# Side-chain replacements in a minibinder against 5-formyltetrahydrofolate cyclo-ligase

The target was 5-formyltetrahydrofolate cyclo-ligase from Tissierellia.

Target sequence: MDKKFLRKEIQEKLKKISTEDRKNFEEILYKKLFENENFKNARCIALTIPFGTEINTYPIIEKLLEEGKIICAPICEKETRKMLFYKISSLDELVEGHYGIKTPPEIEENIIEKENIDLILVPGVGFDKDNYRIGFGGGYYDRYLKDFKGHTIALAFKEQIIEKVPTNEFDLPVELVITN

Starting binder sequence: SRTPEEQEALMKEALKIAAKEYGVSEDDRDFQYEISKDILKDLDLTLEQLVYAYDKIVKIFLAR

Predicted starting complex, target first:
Amino acid sequence: MDKKFLRKEIQEKLKKISTEDRKNFEEILYKKLFENENFKNARCIALTIPFGTEINTYPIIEKLLEEGKIICAPICEKETRKMLFYKISSLDELVEGHYGIKTPPEIEENIIEKENIDLILVPGVGFDKDNYRIGFGGGYYDRYLKDFKGHTIALAFKEQIIEKVPTNEFDLPVELVITN
Amino acid sequence: SRTPEEQEALMKEALKIAAKEYGVSEDDRDFQYEISKDILKDLDLTLEQLVYAYDKIVKIFLAR
Repeated sequence: MDKKFLRKEIQEKLKKISTEDRKNFEEILYKKLFENENFKNARCIALTIPFGTEINTYPIIEKLLEEGKIICAPICEKETRKMLFYKISSLDELVEGHYGIKTPPEIEENIIEKENIDLILVPGVGFDKDNYRIGFGGGYYDRYLKDFKGHTIALAFKEQIIEKVPTNEFDLPVELVITN
Repeated sequence: SRTPEEQEALMKEALKIAAKEYGVSEDDRDFQYEISKDILKDLDLTLEQLVYAYDKIVKIFLAR
């Protein structure tokens, strides 16, 4: 079963989750995440500003900022095809991207180098029991993670867990997938 | 204004143009269309404006 079909199936399931259920599921995920020792010990955490059906990371960002942690989020560059991670100092500084999508300010001085990131909350459309993920395509995260030395955690609703992710020799599993 | 079918065709054309510069495959582009269409479907934008919008959206999705 190819990734295109799996992505579509998962998206349809996610759209059916009621607003109330979604909030309850996210609270379970937040509690489990903040109890994790590697997450608690991380000083610099990379994550994603949520979009669409993605798990809401705003409460995570708020709590980490209150704790004095360094937070960054990625943007892809067109010409280099690289992901660059930009520091977020407050939710108020997120730039309203076109059409309601928020991004970190692309300030060169705020770029956080890979070696300085302790933990990444890795996004994904779906995950299997071996912690392989289906991303949004393009392979940018997979290439970034090849030489990343820190910890990786993914948050996932049960609807995002599938029997098997199609993999090739270059795919890397996430260290831990937390589910509700 | 456009029919829904005309809007969809124009948006797919714009996404194809924008995604080409990032090296996005056809299969990945189909998924990016499905997750982004509700953002733009009700906007009366020119092809050029839609290409600009998709350029901003694609770079965000590739970081996922």

All structures and outcomes described here were computed predictions, not laboratory measurements.

## 1. Ile39 to Ala

Replacing Ile39 with Ala, in the binder's second helix, left predicted binding about the same. Isoleucine had touched the target's Phe51 and Tyr99, whereas alanine reached only Tyr99, suggesting that a large hydrophobic side chain was dispensable here. The starting design remained the template, the best design so far on which each step was built.

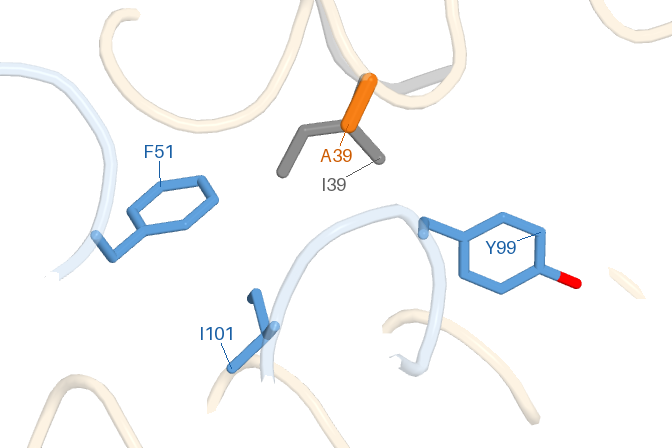
Ile39 to Ala, with the old side chain in gray, the new one in orange, and target residues Phe51, Tyr99 and Ile101 in blue. In every panel, a dashed line is a polar contact in that particular model; the discussion ignores those that don't recur across predictions.

## 2. Lys56 to Ala

Lys56 to Ala, in the third helix, was computed to be roughly neutral. The lysine had rested against the target's His98, while alanine found no lasting partner. That contact apparently contributed little, and the template was unchanged.

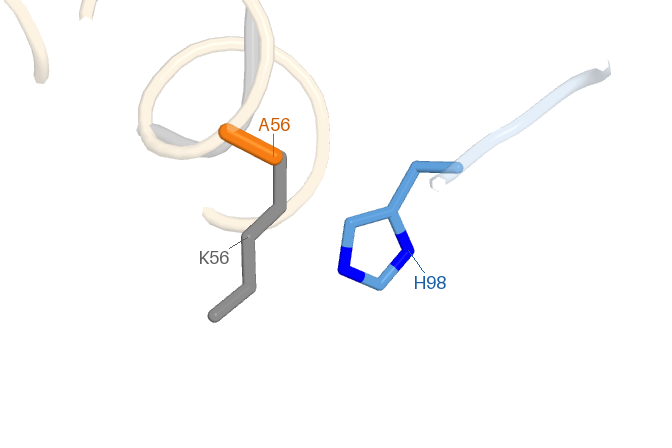
Lys56 to Ala beside the target's His98.

## 3. Glu21 to Asp

In the first helix, Glu21 to Asp made no appreciable difference to predicted binding. The shorter acid gave up a salt bridge with the target's Lys78 and formed a backbone hydrogen bond with its Arg81. Either these offset each other or neither mattered much. The template kept Glu21.

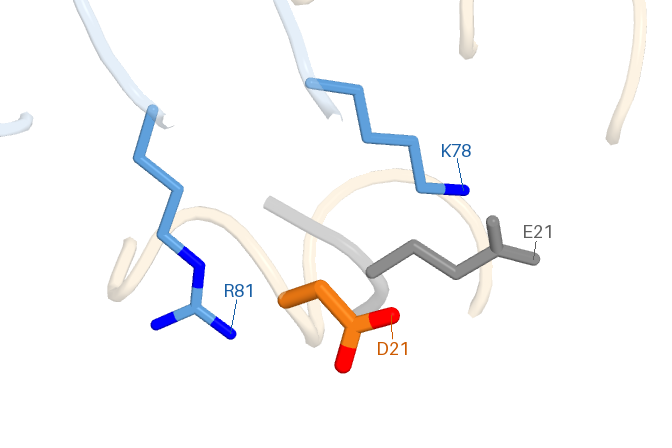
Glu21 to Asp with target residues Lys78 and Arg81.

## 4. Phe31 to Val

Phe31 to Val, in the second helix, was predicted to impair binding. The aromatic ring had lain against the target's Arg7, Gln11, Val125 and Phe136, and valine reached only Arg7. The small branched side chain was probably too short to cover the hydrophobic surface of Val125 and Phe136. Phe31 was retained.

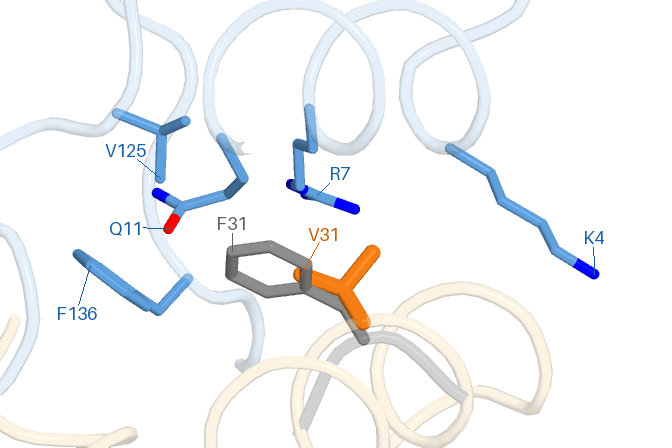
Phe31 to Val among target residues Arg7, Gln11, Val125 and Phe136.

## 5. Lys59 to Ile

With Lys59 changed to Ile in the third helix, the binder was predicted to bind about as well as the template. A salt bridge to the target's Glu106 gave way to packing against its Cys76 and Lys78. The nonpolar contact may have compensated for the lost charge pair, but it was not carried forward.

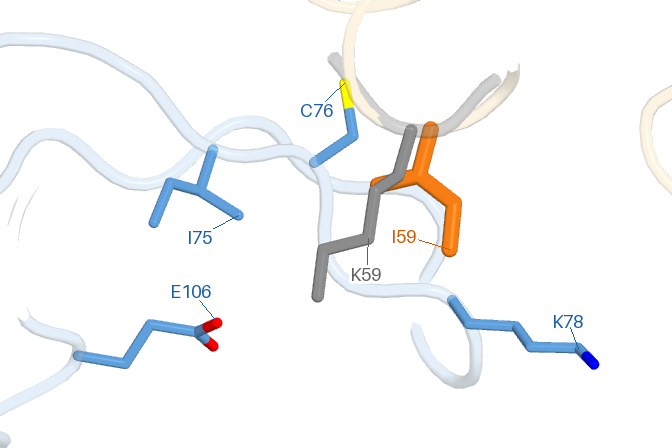
Lys59 to Ile near target residues Cys76, Lys78 and Glu106.

## 6. Glu21 to Asp and Lys59 to Asn

Combining Glu21 to Asp with Lys59 to Asn left predicted binding essentially unchanged. Asp21 again exchanged the target's Lys78 for Arg81, while Asn59 lost the bridge to Glu106 and hydrogen-bonded to the target backbone at Cys76. Neither original salt bridge therefore seemed essential. The template stayed as it was.

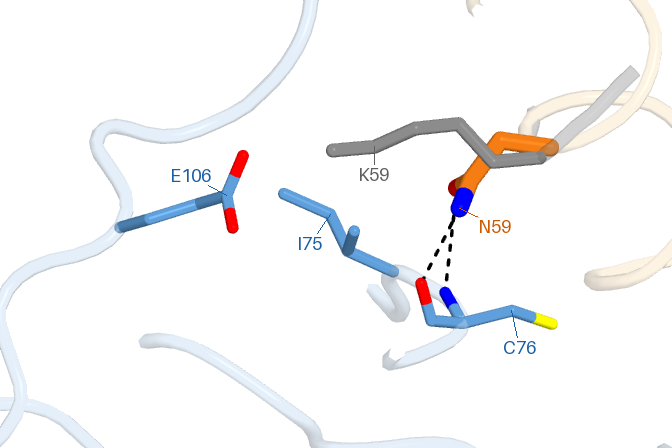
Lys59 to Asn with target residues Ile75, Cys76 and Glu106.

## 7. Ile39 to Gln

Ile39 to Gln was predicted to improve binding. Glutamine stayed against the target's Phe51 but lost the packing with Tyr99, and the binder's Asp30 no longer rested on the target's Lys4. These changes did not explain the gain, although an amide may suit a position where hydrophobic bulk had seemed unnecessary. The Gln39 variant became the template.

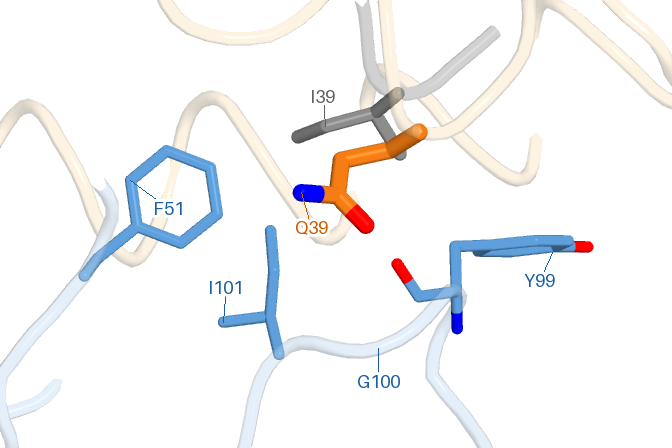
Ile39 to Gln beside target residues Phe51, Tyr99, Gly100 and Ile101.

## 8. Ile35 to Glu

Predicted binding was stronger when Ile35, in the second helix, was changed to Glu. Isoleucine had touched the target's Gln11 and Phe136. Glutamate instead lay along the target loop at Gly52 and Thr53, hydrogen-bonding to Gln11 and to both the side chain and backbone of Thr53. Nearby, the binder's Glu34 gained a salt bridge with the target's Lys15.

The carboxylate plausibly satisfied hydrogen-bond donors that a hydrocarbon side chain could not use. Glu35 joined Gln39 in the template.

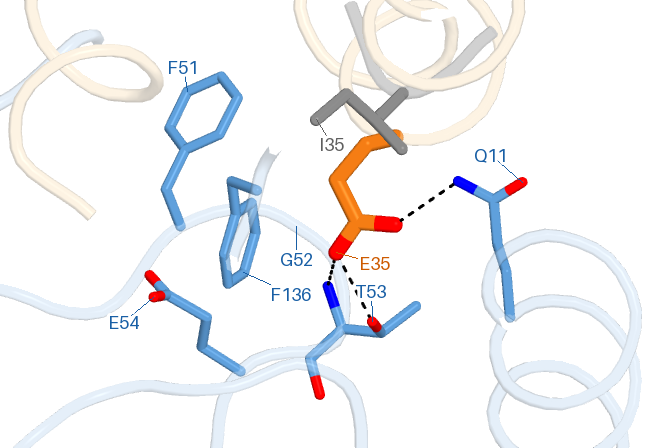
Ile35 to Glu among target residues Gln11, Gly52, Thr53 and Phe136.

## 9. Leu45 to Tyr

Leu45 to Tyr, in the loop between the second and third helices, was computed to be unfavorable. Both side chains touched the target's Tyr99, but their neighbors differed: the binder's Tyr52 lost its hydrogen bond and packing with the target's His98 and met Tyr99 instead, while the binder's Gln49 lost contact with Tyr99. The larger ring may have disturbed this cluster, and Leu45 was kept.

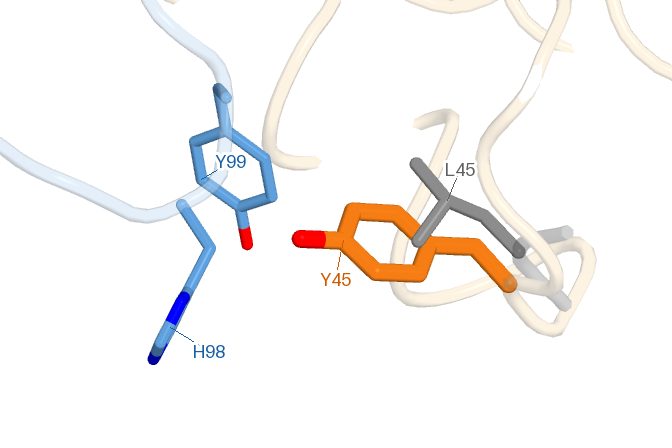
Leu45 to Tyr next to the target's His98 and Tyr99.

## 10. Arg64 to Gln

Changing the C-terminal Arg64 to Gln made predicted binding far weaker. Arginine had reached among the target's Thr48, Glu54, Pro123 and Phe136, forming a salt bridge with Glu54 and a hydrogen bond to the backbone of Ile49. Glutamine kept much of the packing and hydrogen-bonded to Glu54, but lost the charge pair and the links to Thr48, Ile49 and Arg133. The site appeared to need arginine's charge, its reach or both, and the template retained it.

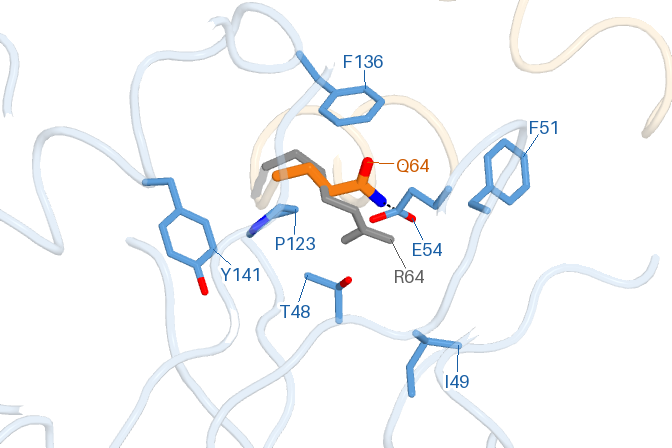
Arg64 to Gln with target residues Thr48, Ile49, Glu54, Pro123 and Phe136.

## 11. Phe31 to Trp

The Phe31 to Trp variant was predicted to bind far worse. Tryptophan still met the target's Arg7, Val125 and Phe136, but lost the packing and backbone hydrogen bond with Gln11. The binder's Glu34 also parted from the target's Lys15, so the bulkier ring may have shifted this part of the helix. Together with the valine result, this suggested a site sized for phenylalanine, which stayed in place.

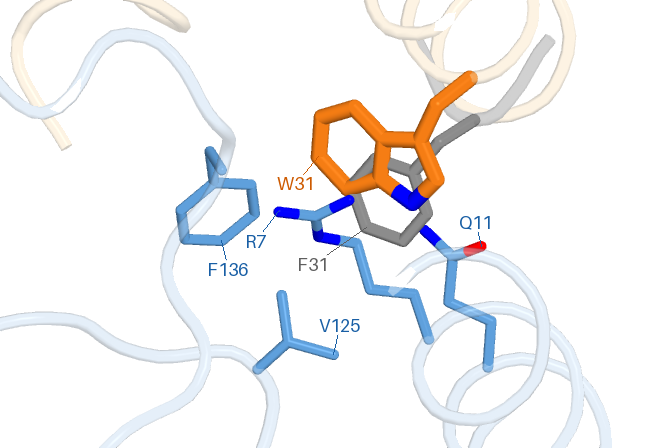
Phe31 to Trp among target residues Arg7, Gln11, Val125 and Phe136.

## 12. Leu43 to Val and Ile57 to Met

Leu43 to Val in the loop and Ile57 to Met in the third helix were together predicted to impair binding. Valine fell short of the target's Tyr99, which leucine had touched, while methionine preserved the contacts with its Phe51 and Ile101. The binder's Gln39 and Ile60 also lost packing against the target's Ile101 and Thr103, respectively. The penalty could not be assigned to either replacement alone, and neither was kept.

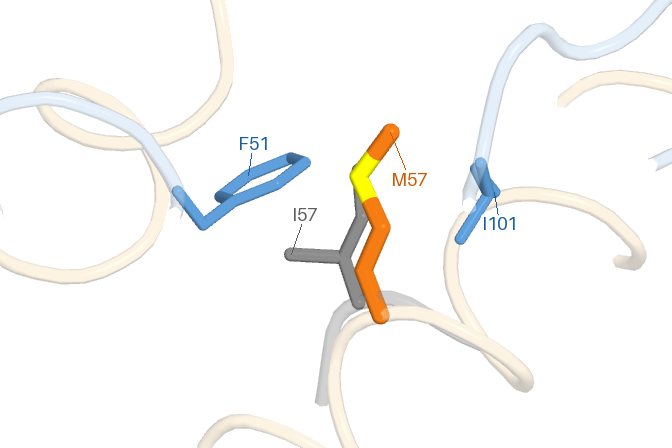
Ile57 to Met with the target's Phe51 and Ile101.

## 13. Phe31 to Arg and Leu45 to Asp

Pairing Phe31 to Arg with Leu45 to Asp was computed to be strongly unfavorable. Arg31 touched the target's Phe136 and bonded to its backbone, but left Gln11 and Val125 and brought a positive charge close to Arg7. The bridge from the binder's Glu34 to the target's Lys15 again disappeared. Asp45 traded packing for hydrogen bonds with the target's His98 and Tyr99.

Repulsion and lost hydrophobic contact at position 31 were plausible causes, although Asp45 may have contributed. Both replacements were dropped.

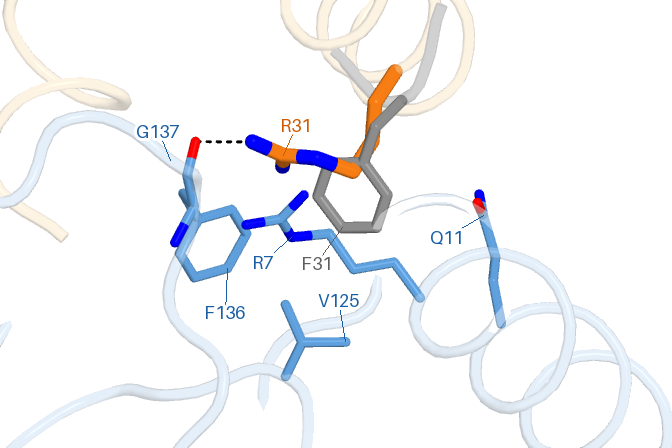
Phe31 to Arg near target residues Arg7, Gln11, Val125 and Phe136.

## 14. Arg64 to Ser

Arg64 to Ser gave weaker predicted binding. Serine hydrogen-bonded to the target's Glu54 and touched Pro123 and Phe136 but, like glutamine, lacked the salt bridge and the bond to Ile49. This again pointed to a role for the guanidinium group, although the contacts did not show why serine cost less than glutamine. Arg64 remained.

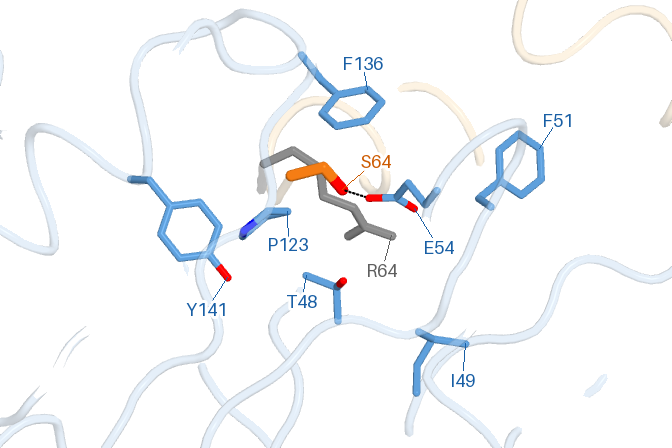
Arg64 to Ser with target residues Ile49, Glu54, Pro123 and Phe136.

## 15. Lys56 to Val and Lys59 to Arg

With Lys56 changed to Val and Lys59 to Arg, the binder was predicted to bind better. Val56 maintained the contact with the target's His98. Arg59 kept lysine's contact with the target's Cys76 and salt bridge to Glu106, adding packing against Ile75 and Lys78 and hydrogen bonds to the Cys76 backbone. The binder's Asp55 also regained a salt bridge with Lys78.

Arginine seemed to combine the charge pairing, packing and backbone bonding seen with lysine, isoleucine and asparagine. Neither replacement was tested alone, however, so the gain belonged to the pair. Both entered the template.

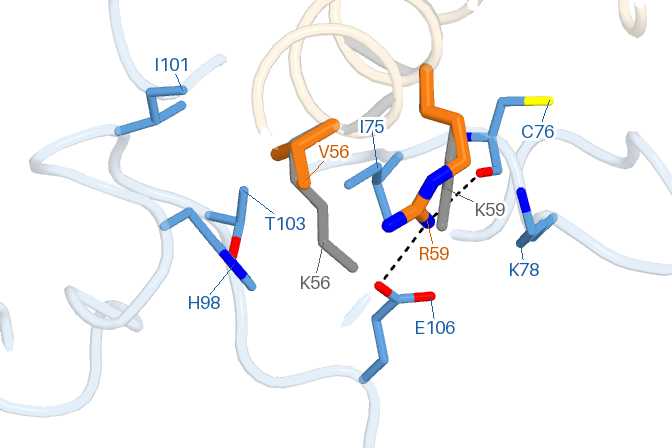
Lys56 to Val and Lys59 to Arg with target residues Ile75, Cys76, Lys78, His98 and Glu106.

## 16. Ala63 to Ile

Ala63 to Ile, in the binder's C-terminal tail, had little effect on predicted binding. Isoleucine kept alanine's contacts with the target's Pro74, Ile75 and Met83 and extended to Cys76 and Tyr140. The binder's Arg59, however, lost its Ile75 contact and its main-chain hydrogen bond with Cys76, which may have cancelled the added packing. The template kept Ala63.

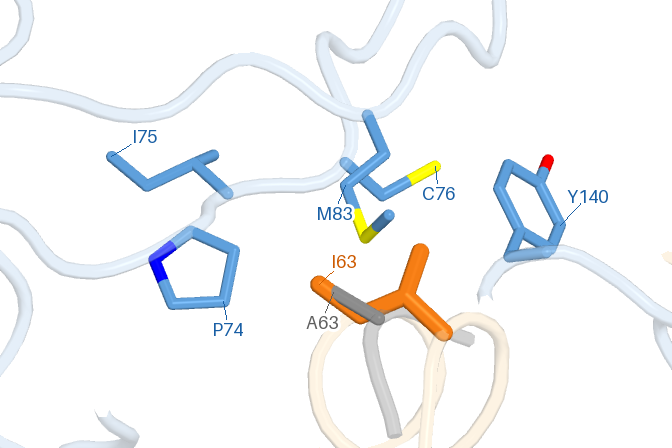
Ala63 to Ile among target residues Pro74, Ile75, Cys76, Met83 and Tyr140.

## 17. Arg64 to Trp

Arg64 to Trp was computed to be unfavorable. Tryptophan lay against the same target residues as arginine and also reached Phe51, yet made neither the Glu54 salt bridge nor the hydrogen bond to Ile49. Bulk apparently could not substitute for those polar interactions, and the replacement was not adopted.

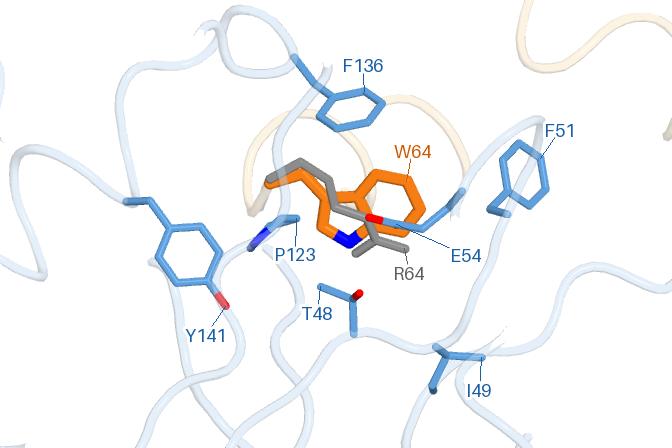
Arg64 to Trp with target residues Thr48, Ile49, Phe51, Glu54, Pro123 and Phe136.

## The resulting design

The best design was the template from step 15, which carried Ile35 to Glu, Ile39 to Gln, Lys56 to Val and Lys59 to Arg. It was predicted to bind far better than the starting design, and its interface was modelled with confidence.

Final binder sequence: SRTPEEQEALMKEALKIAAKEYGVSEDDRDFQYEESKDQLKDLDLTLEQLVYAYDVIVRIFLAR

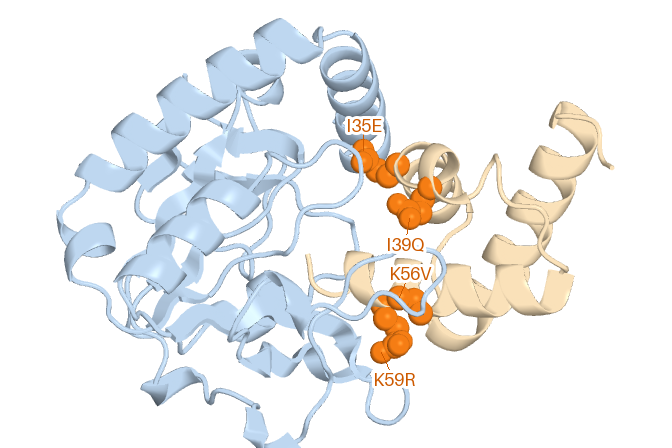
The final complex, with the target in pale blue, the binder in pale orange and the side chains that differ from the start as orange spheres.

## What the predictions favored

Binder positions 31 and 64 appeared to anchor the interface. At 31, the predictions favored phenylalanine against the target's Arg7, Gln11, Val125 and Phe136, over both a smaller side chain and a larger ring. At 64, they favored arginine, whose long, positive side chain reached the target's Glu54 and the backbone of Ile49.

Along the second helix, polar side chains were preferred to isoleucine at 35 and 39. Glutamate at 35 bonded to the target's Gln11 and Thr53, and in the final model glutamine at 39 bonded to the target backbone at Tyr99 and Gly100. On the third helix, the favored pairing was valine at 56, beside the target's His98, with arginine at 59, spanning its Cys76 and Glu106. Binder positions 21 and 63 tolerated the replacements tried without benefiting.

The predictions argued against resizing Phe31, removing the charge at 64 or placing tyrosine at 45. Less certainly, because the evidence came from paired replacements, they also argued against a positive charge beside the target's Arg7 and against shortening the binder's Leu43 near the target's Tyr99.